The target is an Hpt domain-containing protein from Myxococcia.

Target sequence: MSERKPPIRSTQEDVPDLVQAIDRFVIGLAERIDAIQDAELQASLAELGRLAGALAGDADRLGYPGLALVARNAVSASTDGKRDAVQDAVVELTEIAQRVRQGHRGAA

Starting nanobody, numbered sequentially along the chain: DVQLQASGGGSVQAGGSLRLSCVASQNNVLSKLAGWYRQVPGSQRERVALILDRYVLFAGSVEGRFTISRDNAKNSIYLQMNNLKPEDSAVYYCRADSEYDYWGQGTQVTVSS

All structures and outcomes here come from computation, not from experiment.

## Design 1: Y55W

Y55W is flagged as a possible affinity gain over the starting design. In the binder's CDR2, Y55 lies against the target's helical residues Q37, E40, L41 and V90 and hydrogen bonds to E40. Tryptophan keeps that bond and the packing on Q37 and V90, and reaches V91, though it loosens against E40 and L41.

A broader ring that can still donate a hydrogen bond plausibly suits this partly greasy, partly polar patch. A few contacts fade elsewhere, including the binder's L33 on the target's E95, but Y55W carries forward as the running best.

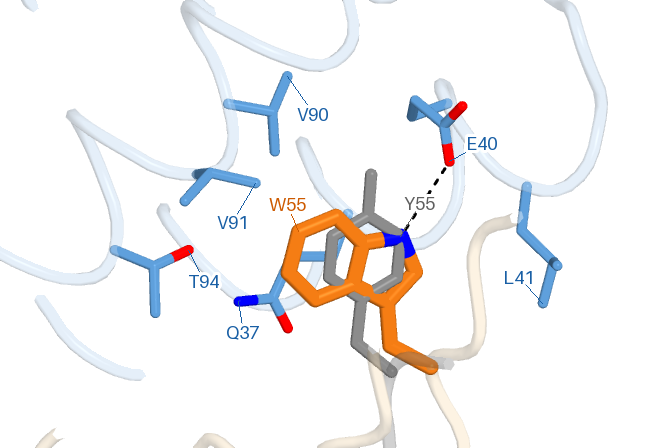
Y55W beside target Q37, E40, L41, V90 and V91, with the old side chain in gray, the new one in orange and the target's residues in blue. The close-ups each come from a single predicted structure, whose polar contacts are dashed; the text counts only contacts that most of the models share.

## Design 2: W55S and S98G

Next come W55S in CDR2 and S98G in CDR3, and the predicted call is reduced binding. Serine only grazes the target's Q37, giving up the tryptophan's packing and its bond to E40. The binder's position 98 makes only faint contact as either serine or glycine. Losing the ring is the likelier cause, although the mutations are not tested separately. Neither is kept.

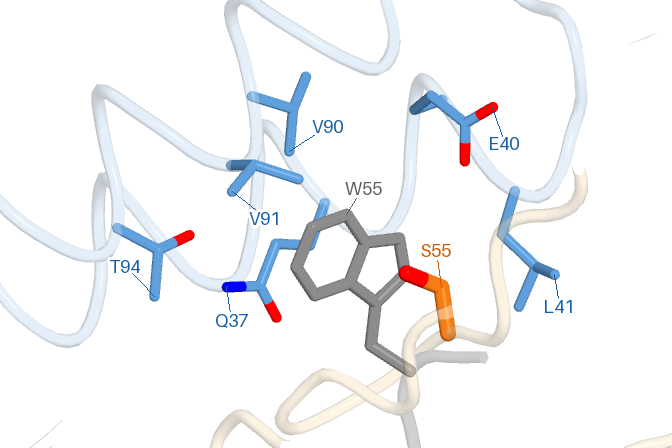
W55S with target Q37, E40, L41, V90, V91 and T94.

## Design 3: L33F and A59S

Once L33F and A59S are made, the binder is expected to grip the target more tightly than the running best does. In CDR1, L33 only brushes the target's T94 and E95, whereas phenylalanine settles against both and against V91. In CDR2, A59 has no steady contact, and serine comes lightly up to the target's D84 and Q87.

Meanwhile, the binder's W55 now packs against E40 and L41, and its framework R47 adds a salt bridge to D84. A larger ring filling space along the helix is an appealing explanation, but the credit belongs to the pair. Both join the running best.

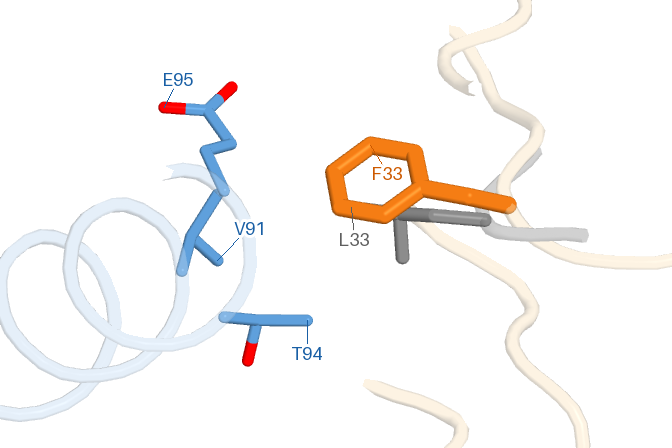
L33F with target V91, T94 and E95.

## Design 4: N28G

Under N28G, the predicted interaction with the target is essentially unaffected. This CDR1 position has no steady contact as asparagine or as glycine, so removing the side chain seems to cost the interface nothing. The running best keeps N28.

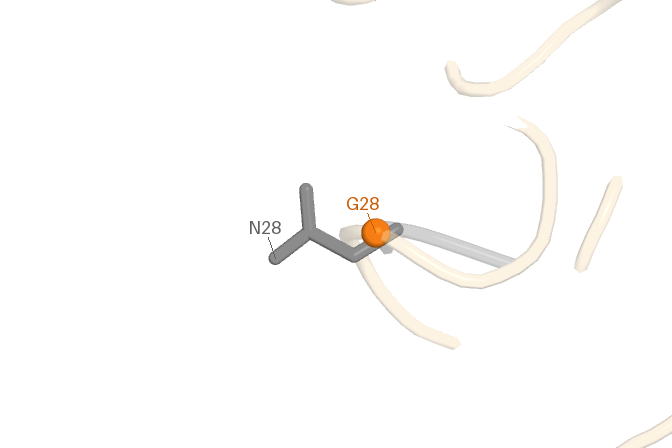
N28G, with no target residue near enough to draw.

## Design 5: K32M

With K32M, the binder is predicted to rank below the running best. Neither lysine nor methionine holds a contact with the target from this CDR1 position, so the contacts don't explain the drop. An indirect effect on the loop that carries the binder's F33 is one possibility. K32 stays.

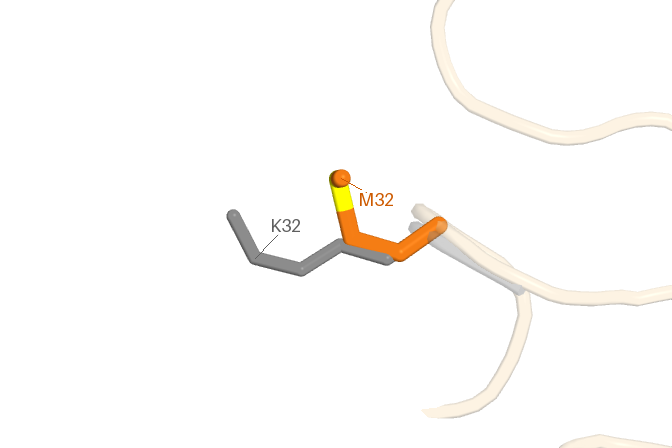
K32M, with no target residue within drawing range.

## Design 6: E99T and Y100N

E99T with Y100N is flagged for a large predicted loss of affinity. In the running best, these CDR3 residues hold the loop near the target's N-terminus. The binder's E99 forms a salt bridge with R4 and a backbone-to-backbone hydrogen bond with K5, while Y100 lies across S2, E3 and R4.

The variant cannot be placed on the target reliably, so there are no new contacts to read. Removing both the negative charge and the aromatic surface may leave too little to hold that loop. Both mutations are dropped.

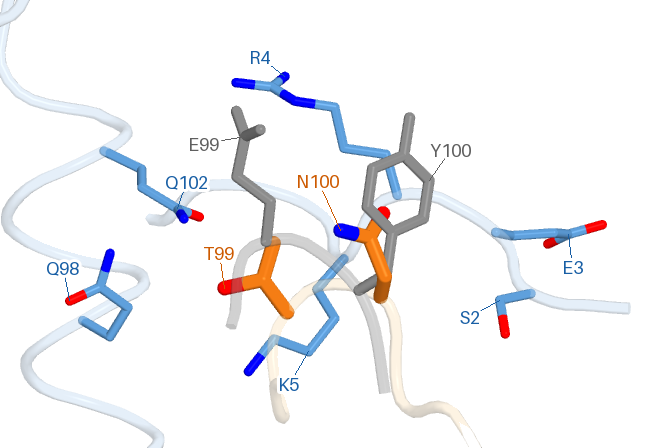
E99T and Y100N in a superposition of the two designs, with target S2, E3, R4 and K5.

## Design 7: Y100K and D101N

For Y100K with D101N, the predicted call is sharply reduced binding. The binder's Y100 again loses the ring that rests on the target's S2, E3 and R4, while its D101 had only light contact with that loop. No dependable bound arrangement emerges. Adding a positive charge and removing a negative one could be unwelcome beside the target's R4 and K5, and the lost ring is a suspect shared with design 6. The running best stands.

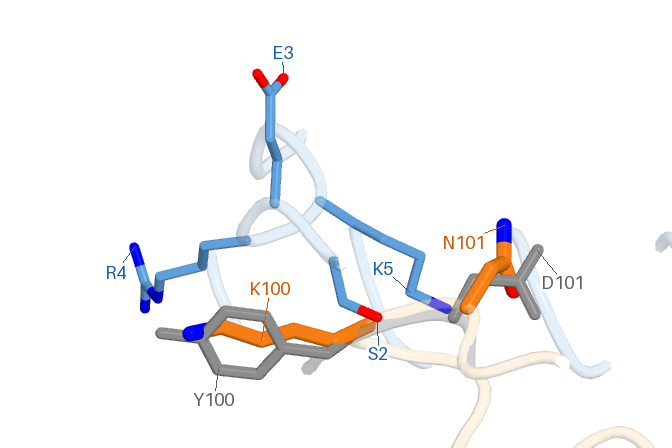
Y100K and D101N in a superposition of the two designs, with target S2, E3, R4 and K5.

## Design 8: L52V and D97S

Once L52V and D97S are in place, the modelled grip is tighter than that of the running best. In CDR2, leucine and valine alike only skim the target's Q37 and T94. The clearer change is in CDR3, where D97 forms a salt bridge with the target's K5 but also sits close to its negatively charged E95. Serine hydrogen bonds to K5 without that repulsion.

A neutral, polar side chain may be the better compromise between opposite charges, though L52V could contribute too. There are apparent costs: the binder's R47 loses its bridge to D84, and its D53 and R95 sit near like charges on the target, D34 and K5 respectively. Both mutations carry forward.

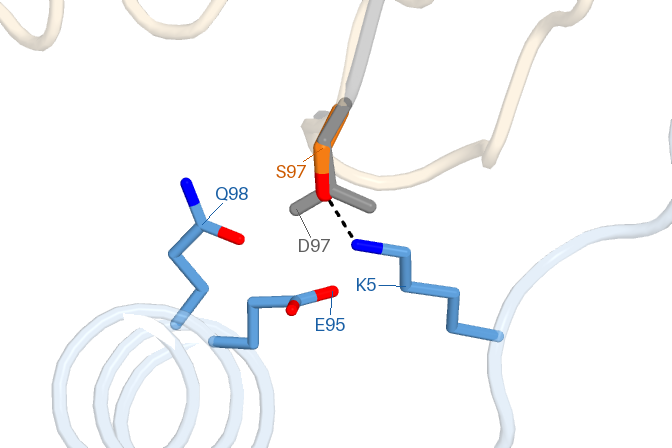
D97S with target K5, E95 and Q98.

## Design 9: F33I and D101P

Under F33I and D101P, interaction with the target is predicted to be strongly disfavoured. The binder's F33 had covered the target's V91, T94 and E95, and its D101 now rests on K5 in the running best. The variant has no trustworthy placement. Branched isoleucine may not replace a flat ring, and proline may distort CDR3, so either could be responsible. Neither is kept.

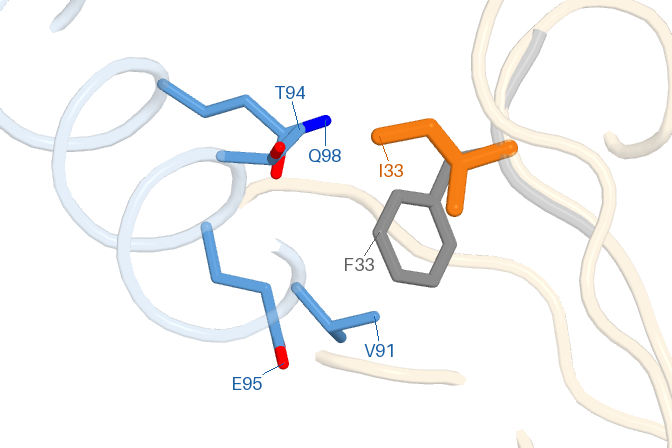
F33I in a superposition of the two designs, with target V91, T94, E95 and Q98.

## Design 10: F33Y and S97E

With F33Y and S97E, the binder likely ranks far below the running best in predicted binding. How it would sit is uncertain. Tyrosine keeps the ring but adds a hydroxyl that the patch around the target's V91 may not accommodate. Glutamate replaces the serine bonded to K5 and could revive the repulsion with the target's E95. These explanations can't be separated, and both mutations are set aside.

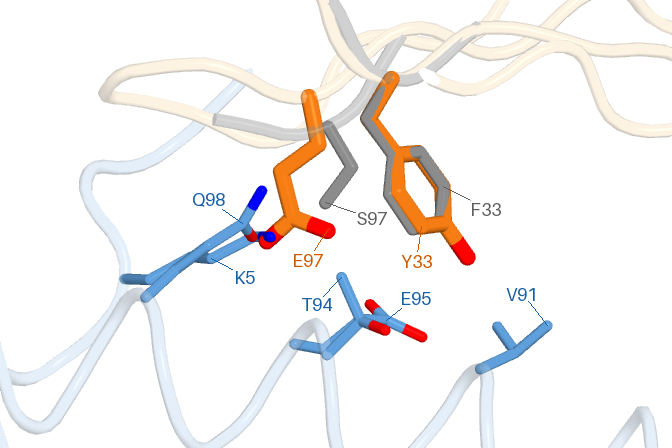
F33Y and S97E in a superposition of the two designs, with target K5, V91, T94, E95 and Q98.

## Design 11: V52Y

V52Y is flagged as a possible affinity loss. Tyrosine packs against the target's Q37 and T94, which valine hardly reaches, so the added contact alone would suggest the opposite result. Perhaps the bulky ring crowds the site or buries polar groups without good partners, problems that leucine and valine would avoid. V52 stays.

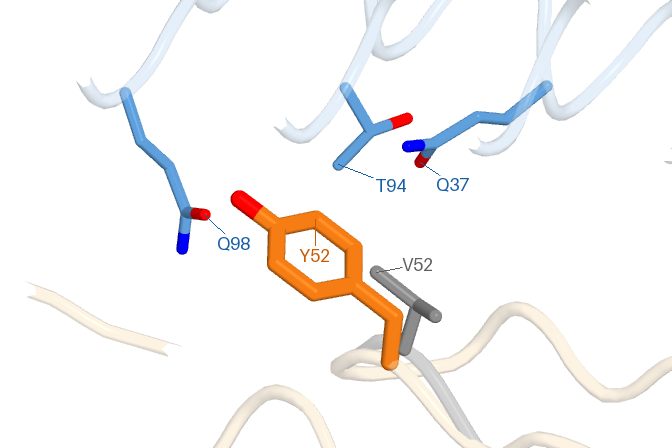
V52Y with target Q37, T94 and Q98.

## Design 12: S98R and D101L

The predicted call on S98R with D101L is much weaker binding. In the running best, both CDR3 positions meet the target's K5, S98 through a backbone hydrogen bond and D101 through packing. The variant gives no convincing bound structure. As in design 7, CDR3 becomes more positive beside the target's R4 and K5, which may work against it. Neither mutation is kept.

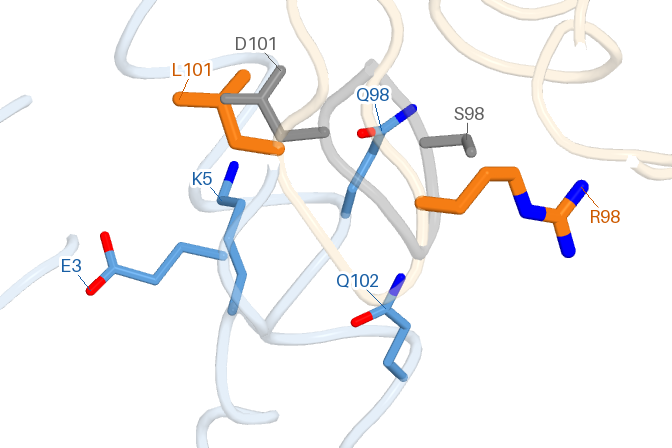
S98R and D101L with target E3, K5, Q98 and Q102.

## Design 13: F33N and Y102H

Once F33N and Y102H are made, the binder is expected to hold the target far more loosely than the running best does. Asparagine hydrogen bonds to the target's Q98 in place of the ring's packing on V91, T94 and E95. In CDR3, histidine loses the tyrosine's contact with the target's S2.

The whole binder shifts, and its R47 gives up a hydrogen bond to Q87 and a salt bridge to D88, pairing with E40 instead. The two aromatic residues may have helped set its orientation. Both mutations are dropped.

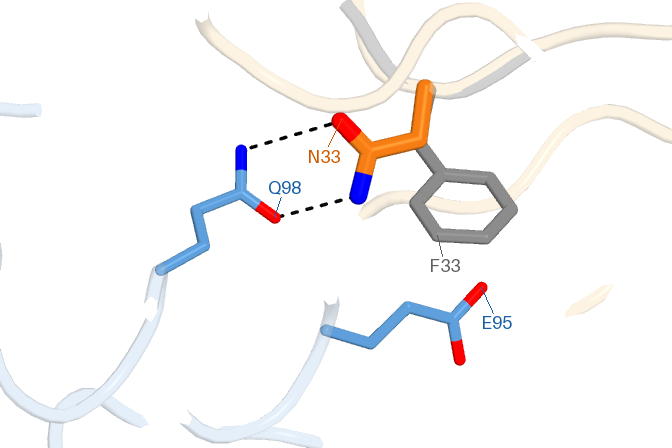
F33N in a superposition of the two designs, with target E95 and Q98.

## Design 14: D101S

Under D101S, predicted binding is about the same. Serine trades the aspartate's packing on the target's K5 for a backbone-to-backbone hydrogen bond with E3, and the binder's S97 picks up a bond to E95. The acid at position 101 therefore looks dispensable, which suggests that its loss alone doesn't account for designs 7, 9 and 12. With no clear gain, the running best keeps D101.

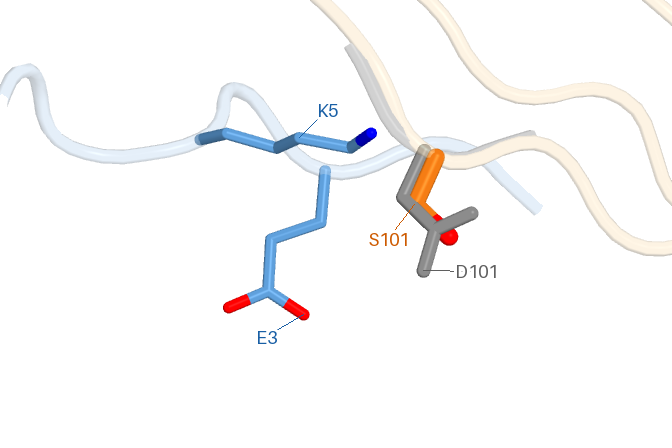
D101S with target E3 and K5.

## Design 15: F33T and R54E

With F33T and R54E, the binder is predicted to rank far below the running best. Threonine only grazes the target's E95, leaving the ring's packing unreplaced. In CDR2, the charge reversal removes R54's salt bridge to the target's D38, and the glutamate pairs with the target's R101 instead.

The binder shifts again, with its R47 leaving D88 for E40. The new salt bridges apparently can't make up for what is lost, and neither mutation is kept.

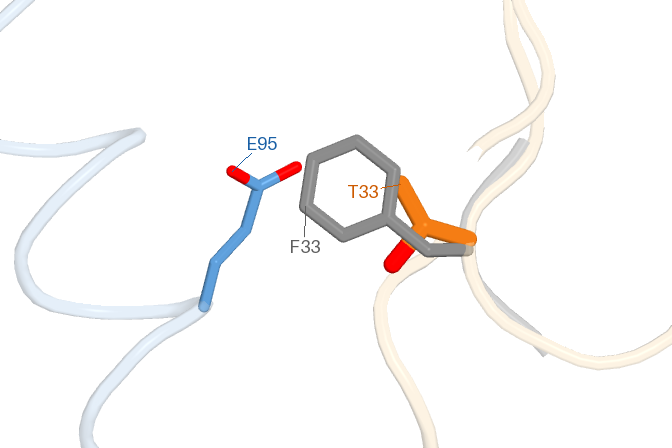
F33T in a superposition of the two designs, with target E95.

## Design 16: F33A and S97Y

F33A with S97Y is flagged for a steep predicted fall in affinity. Alanine removes the ring that lay on the target's V91, T94 and E95, while tyrosine puts bulk where a small serine bonded to K5. The variant's position on the target is unresolved, so a gap at one site and crowding at the other remain guesses. The running best is unchanged.

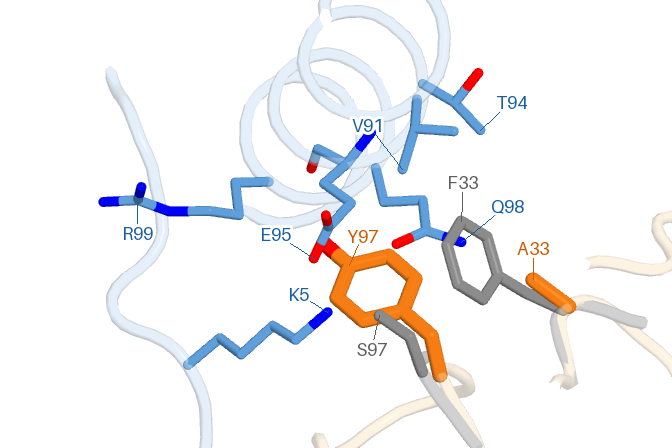
F33A and S97Y in a superposition of the two designs, with target K5, V91, T94, E95 and Q98.

## What the target wants

The best overall is design 8, which carries L33F, L52V, Y55W, A59S and D97S. It has a confidently modelled interface and is predicted to bind far better than the starting nanobody.

Final sequence: DVQLQASGGGSVQAGGSLRLSCVASQNNVLSKFAGWYRQVPGSQRERVALIVDRWVLFSGSVEGRFTISRDNAKNSIYLQMNNLKPEDSAVYYCRASSEYDYWGQGTQVTVSS

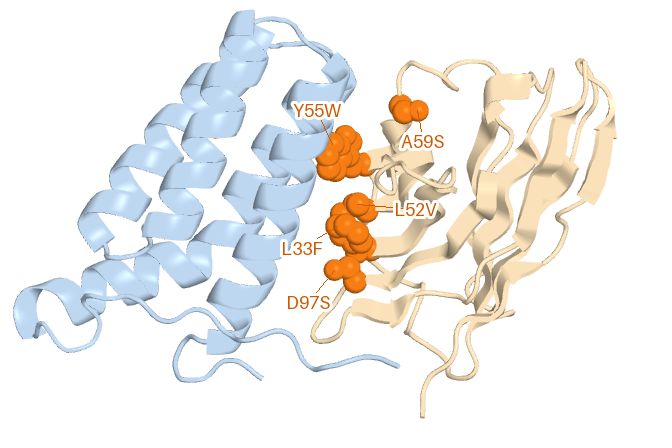
The final complex, with the target in pale blue, the binder in pale orange and the side chains that differ from the start as orange spheres.

On the target's helices, the predictions favor aromatic packing. Tryptophan at binder position 55 covers Q37, E40, L41, V90 and V91 and hydrogen bonds to E40, and it is the only gain isolated by a single mutation. Phenylalanine at 33 covers V91, T94 and E95. Every design replacing it fares far worse, though each has a second mutation.

Around these rings, the favored design pairs opposite charges: binder R54 with target D38, R47 with D88, E63 with R83, and R95 with E95. Of these binder residues, only R54 is ever mutated, so their importance is largely inferred from the structure.

At the target's N-terminal loop, the predictions favor keeping the binder's E99 for R4, Y100 across S2 to R4, and Y102 on S2. A small, neutral, polar residue appears to suit position 97, between the target's K5 and E95. Position 28 tolerates glycine, and 101 tolerates serine.

The predictions argue against shrinking the aromatic residues, adding bulk at 52, making CDR3 more positive, or swapping K32 for methionine, even though K32 has no steady contact with the target.